# Fitting a nanobody to a BlaI/MecI/CopY family regulator

The surface covered by this nanobody spanned a pair of strands, the loop joining them and the neighbouring helices, with greasy and charged side chains lying close together. It belonged to a BlaI/MecI/CopY family transcriptional regulator from Bacillota. All structures and outcomes described here were computed, and none was measured in an experiment.

Target sequence: MVEFQLTKREQDIMELFWKSEKPLSSNDIKVLSNDLSIHTIQQVLRRLNNNGFIKVEGVGFTKNSITRKYIPCVSQAKYLKQFIAKNTEYELATAFIKENTDPKVLDELENLILQSREKLK

Starting nanobody: QVQLQESGGGLVQAGGSLRLSCAASGRTDSILFMGWFRQAPGTEREFVAAILWDKGTQYYADSVKGRFTISIDKAKNTVYLQMNSLKPEDTAVYYCAADLEESRYDGDHYWGQGTQVTVSS

In each round, a script made one or more substitutions in the running best. Residues are numbered sequentially along each chain, without an antibody numbering scheme, and CDR1 to CDR3 are the nanobody's variable loops.

## Round 1: L32→I

With L32→I in CDR1, the modelled interaction got stronger. Leucine had rested against the target's V56 and R68, and isoleucine kept the same partners, so the contacts did not explain the gain. Its different branching may have suited the space better. This design became the running best.

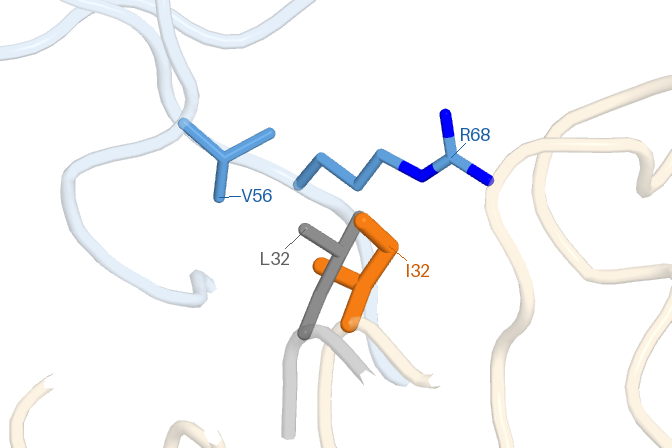
L32→I beside target V56 and R68, with the old side chain in gray, the new one in orange and target residues in blue. Dashes in these pictures mark polar contacts in a single prediction; the description keeps to bonds found in a majority of the models.

## Round 2: L52→F

The CDR2 substitution L52→F was inferior by the score. Leucine had covered target G58 and V59, and the larger ring also reached V56 and E57. Elsewhere, binder E46 and F47 lost their contacts with target K63, and binder Y59 left target G58. The extra bulk may have disturbed the fit nearby. L52 stayed.

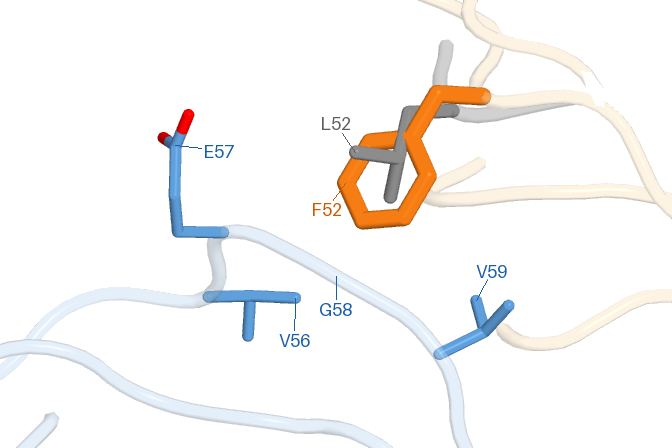
L52→F next to target V56, E57, G58 and V59.

## Round 3: I32→S + L52→I + E101→L

Together, I32→S + L52→I + E101→L were expected to reduce affinity sharply, and no reliable binding arrangement emerged. Binder I32 had lain against target V56 and R68, and L52 against G58 and V59, while E101 only grazed R46 and R68. A small, polar serine could have given up useful packing, but the three effects could not be separated. None was kept.

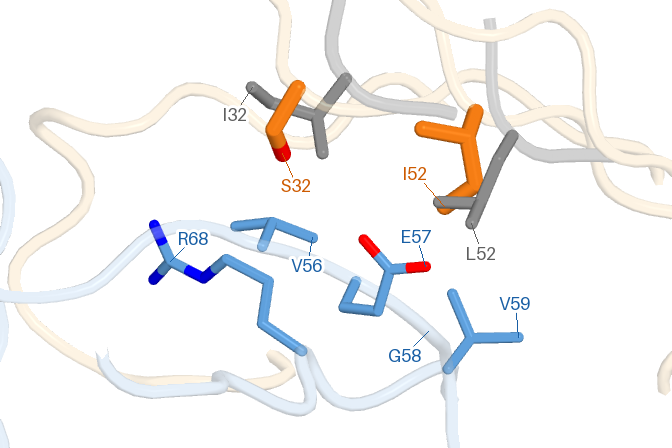
L52→I and I32→S with target V56 through V59 and R68.

## Round 4: D99→S

The modelled interaction got weaker with D99→S in CDR3. Aspartate had formed a salt bridge with target R68, whereas neutral serine offered only a hydrogen bond. Contacts with target K63, R46 and H39 also disappeared. This suggested that pairing the arginine with a negative charge mattered, and D99 was retained.

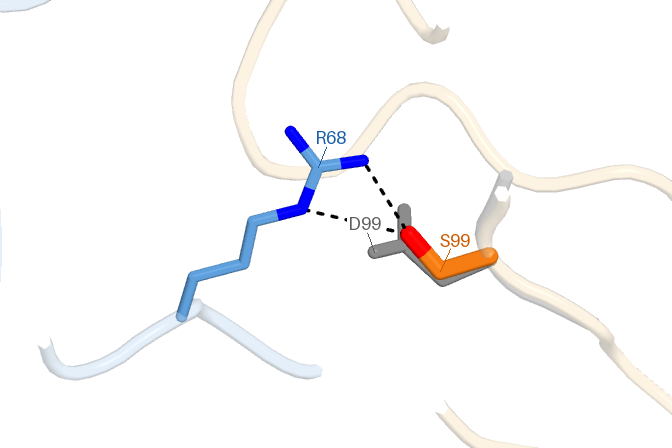
D99→S beside target R68.

## Round 5: K55→S + E101→A + S103→A + D106→E

By the score, K55→S + E101→A + S103→A + D106→E was inferior to the running best. Binder position 55 lost its salt bridge to target E57, although it also escaped a like charge, the target's own K55. Position 101 remained peripheral, and position 103 lost its backbone hydrogen bond to target R46.

Binder E106 still hydrogen-bonded to target S26 but traded T67 for packing against Q42 and R68. Contacts with target K63 were lost too. The missing salt bridge was one plausible cause among several, and the set was discarded.

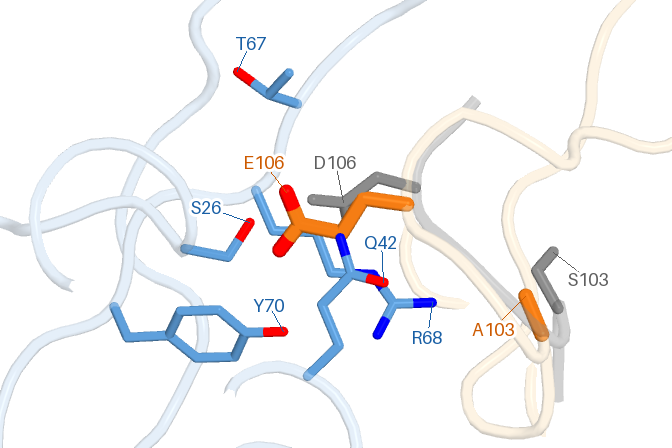
D106→E and S103→A with target S26, Q42, T67, R68 and Y70.

## Round 6: R104→E

R104→E left the modelled interaction essentially unchanged. Both residues hydrogen-bonded to target R46 through their own backbone, which probably explained why reversing the side chain's charge mattered so little. The running best kept R104.

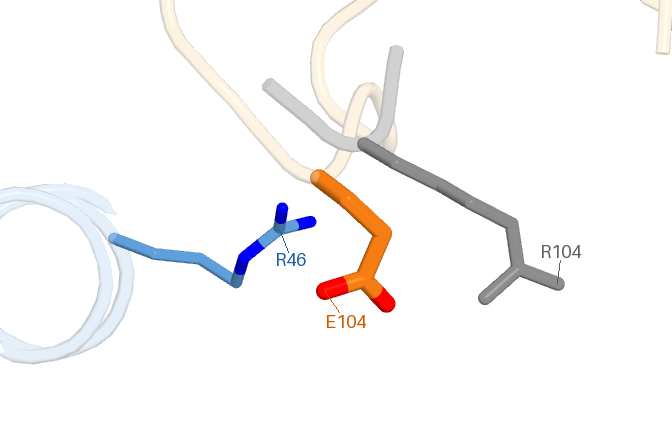
R104→E near target R46.

## Round 7: D99→R

D99→R was expected to reduce affinity greatly, and the nanobody could no longer be placed with confidence. The substitution removed the salt bridge to target R68 and put a longer, positive side chain in its place. Repulsion and crowding were likely reasons why it cost more than serine had. D99 again stayed.

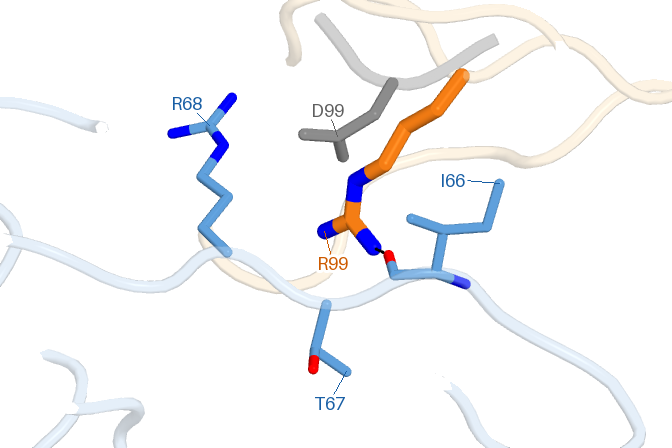
D99→R with target I66, T67 and R68.

## Round 8: S103→A + R104→E + D106→E + H109→F

The combination S103→A + R104→E + D106→E + H109→F was superior by the score. Binder positions 103 and 104 kept their backbone hydrogen bonds to target R46. Where D106 had bonded to target S26 and T67, the longer E106 bonded to S26 and Y70 and lay against Q42, R68 and Y70. Binder position 109 exchanged a hydrogen bond to the backbone of target I66 for packing against that hydrophobic residue, while binder F37 left target S65.

All four substitutions were carried forward. R104→E had been neutral alone, and S103→A and D106→E had appeared in the losing set of round 5. That made H109→F a candidate for the gain, but no variant isolated it.

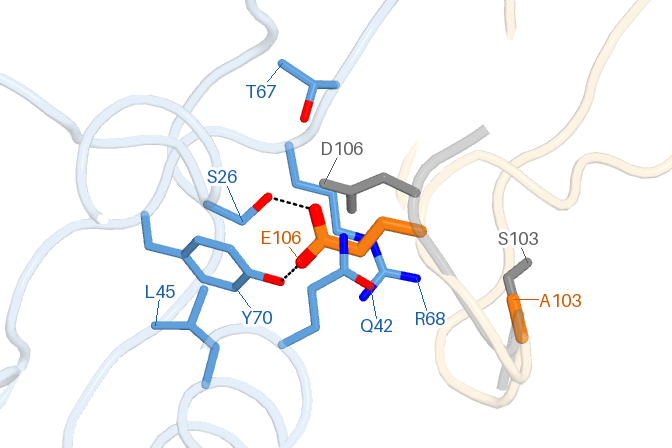
D106→E and S103→A among target S26, Q42, L45, T67, R68 and Y70.

## Round 9: F33→Q + L100→I + E101→P

After F33→Q + L100→I + E101→P, the modelled interaction got much weaker, leaving no trustworthy complex to inspect. Binder F33 had covered target V59 and I66, the backbone of L100 had bonded to R68, and E101 had made only glancing contact. Glutamine may have suited the greasy patch poorly, or proline may have distorted CDR3. The running best was unchanged.

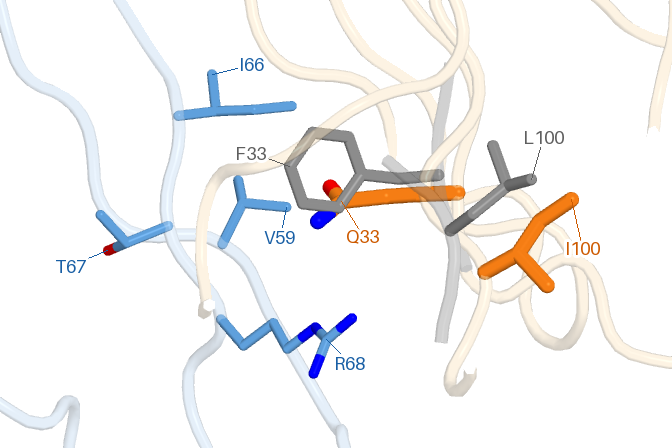
F33→Q and L100→I with target V59, I66, T67 and R68.

## Round 10: L52→M + Y59→L + D99→Q

L52→M + Y59→L + D99→Q proved far inferior by the score. Binder M52 added contact with target E57, and L59 shifted from G58 to G60 while keeping V59 and F61. Binder Q99 made a hydrogen bond to target R68 in place of the salt bridge.

Elsewhere, contacts were gained with target N64, S65 and R68, and lost with V56, K63 and Y70. Removing the charge at position 99 was a likely contributor, given round 4, though the other substitutions may have added to the cost. All three were dropped.

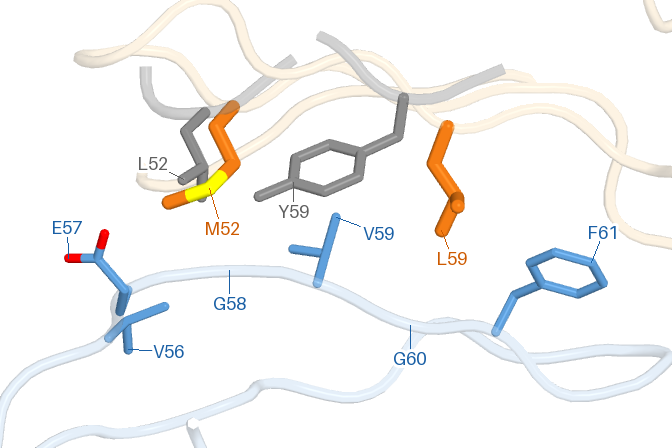
L52→M and Y59→L along target V56 through F61.

## Round 11: I32→K + Y59→F + D99→Q + F109→L

The modelled interaction got far weaker with I32→K + Y59→F + D99→Q + F109→L, and the nanobody shifted on the target. Binder K32 lost target V56 but stayed against R68, bringing a positive charge there just as Q99 replaced the salt bridge with hydrogen bonds and packing. That pairing was plausibly unfavorable.

Binder F59 held only target V59, and L109 touched S65 as well as I66. Framework contacts with target K63 and a hydrogen bond to N64 were lost, despite new packing against N64 and T67. Nothing was carried forward.

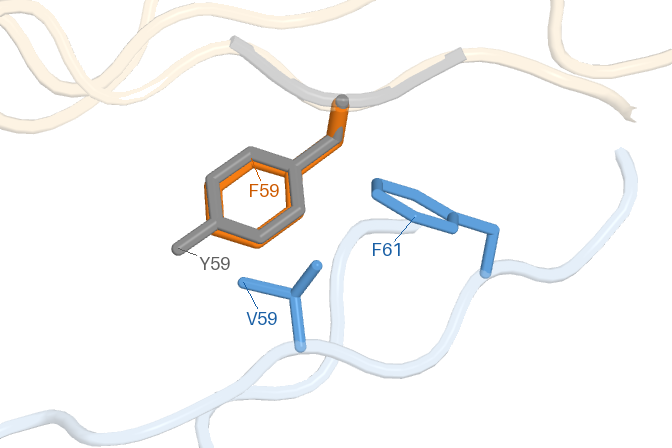
Y59→F near target V59 and F61, with the old binder overlaid on the new pose.

## Round 12: I32→L + Y59→P + D99→Y

I32→L + Y59→P + D99→Y was expected to reduce affinity severely, and it gave no dependable binding geometry. Leucine at position 32 had been accommodated in the starting design, so suspicion fell mainly on the other two. Proline removed a ring that had spanned target G58, V59 and F61, and tyrosine removed the charge facing target R68. The set was rejected.

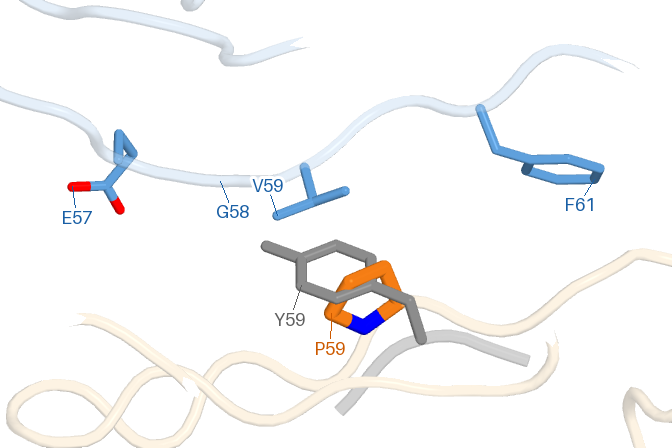
Y59→P beside target E57, G58, V59 and F61.

## Round 13: M34→V + L100→T + E101→Y

M34→V + L100→T + E101→Y was expected to enhance affinity. Binder position 34 had no consistent target contact before or after, and T100 preserved the backbone hydrogen bond to target R68. Y101 made a backbone hydrogen bond to target R46, which glutamate had only brushed.

Target R68 also gained packing from binder F33 and D99 and a salt bridge from E106. The loops may have settled more closely around it, though no single substitution could take the credit. All three entered the running best.

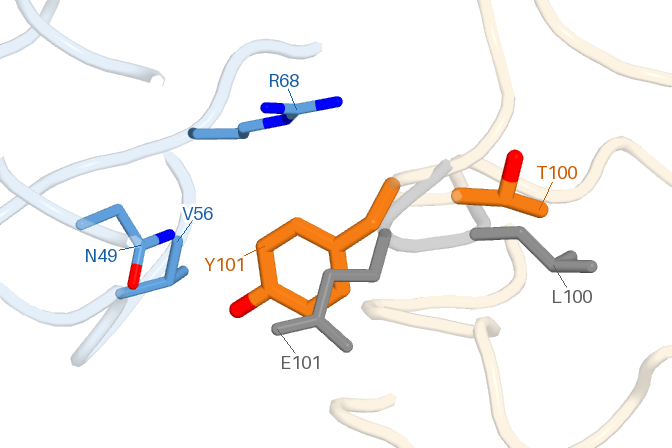
E101→Y and L100→T with target N49, V56 and R68.

## Round 14: A50→M

With A50→M in CDR2, the modelled interaction got weaker. Alanine had scarcely reached target I66, whereas methionine pressed against it. New contacts formed with target N64 and N49, but binder F37 lost I66, F33 lost R68 and E46 lost K63. The longer side chain seemed to displace existing packing, so A50 remained.

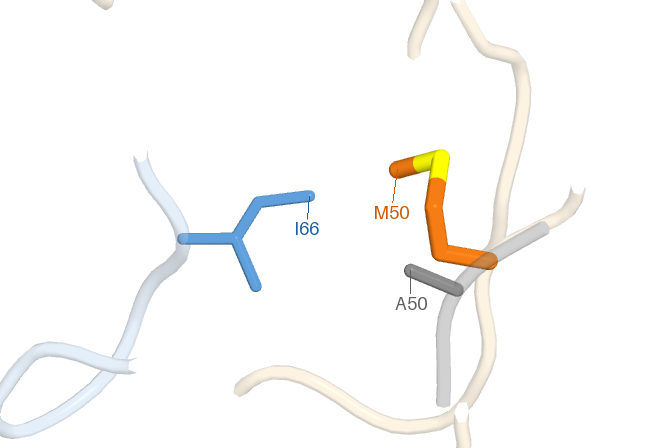
A50→M beside target I66.

## Round 15: Y101→I + A103→W + E106→N + F109→L

Y101→I + A103→W + E106→N + F109→L came out inferior by the score. Binder W103 lay against target R46, but the backbone hydrogen bonds to that arginine from positions 101, 103 and 104 vanished. The shorter, neutral N106 lost the bonds to target S26 and Y70 and the salt bridge to R68, and L109 hardly reached I66. Any of these losses could have contributed, and the set was not kept.

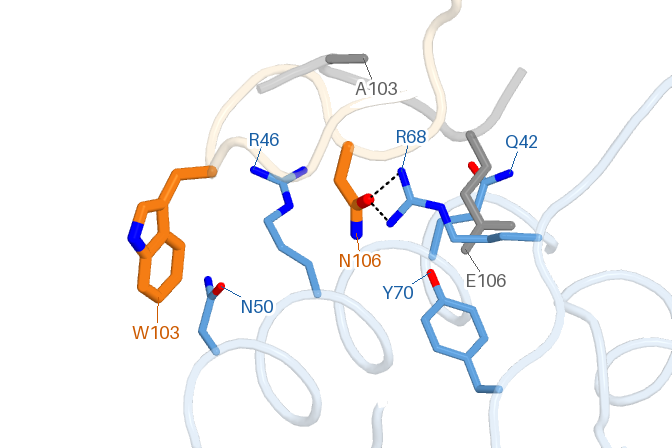
E106→N and A103→W with target Q42, R46, N50, R68 and Y70, the old binder overlaid on the new pose.

## The final design and what the target favors

The overall best came from round 13 and carried L32→I + M34→V + L100→T + E101→Y + S103→A + R104→E + D106→E + H109→F. It was far superior to the start by the score, and its interface was predicted with moderate confidence.

Final nanobody: QVQLQESGGGLVQAGGSLRLSCAASGRTDSIIFVGWFRQAPGTEREFVAAILWDKGTQYYADSVKGRFTISIDKAKNTVYLQMNSLKPEDTAVYYCAADTYEAEYEGDFYWGQGTQVTVSS

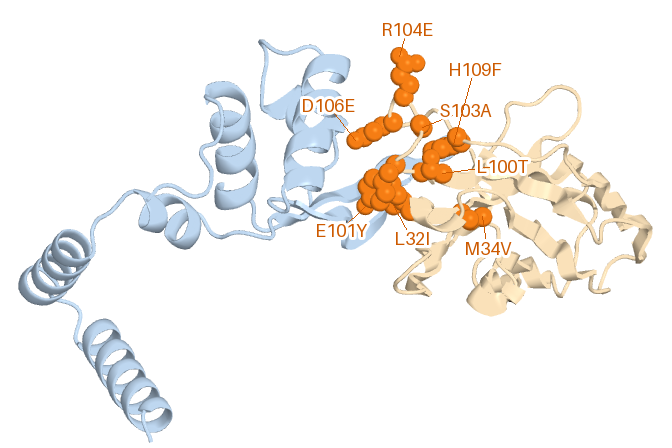
The final complex, with the target in pale blue, the binder in pale orange and side chains that differ from the start as orange spheres.

The predictions favored acidic side chains around target R68. The clearest evidence was for binder D99, since every variant that replaced it fared worse. E106 also paired with that arginine and reached target S26 and Y70, although it was only tested in combinations. Target R46 was held by the CDR3 backbone, so loop shape probably mattered there, and position 104 accepted either charge.

Along the target's strands, the favored binder offered hydrophobic and aromatic side chains: I32 against V56, L52 against G58, Y59 across V59 and F61, and F33, F37, F47 and F109 around I66. Binder K55 paired with target E57, while framework residues held the loop at target K63 and N64.

The predictions argued against a neutral or positive residue at binder position 99, and against the bulk of methionine at 50 or phenylalanine at 52. Both of those larger side chains gained local contact while the binder lost contacts elsewhere.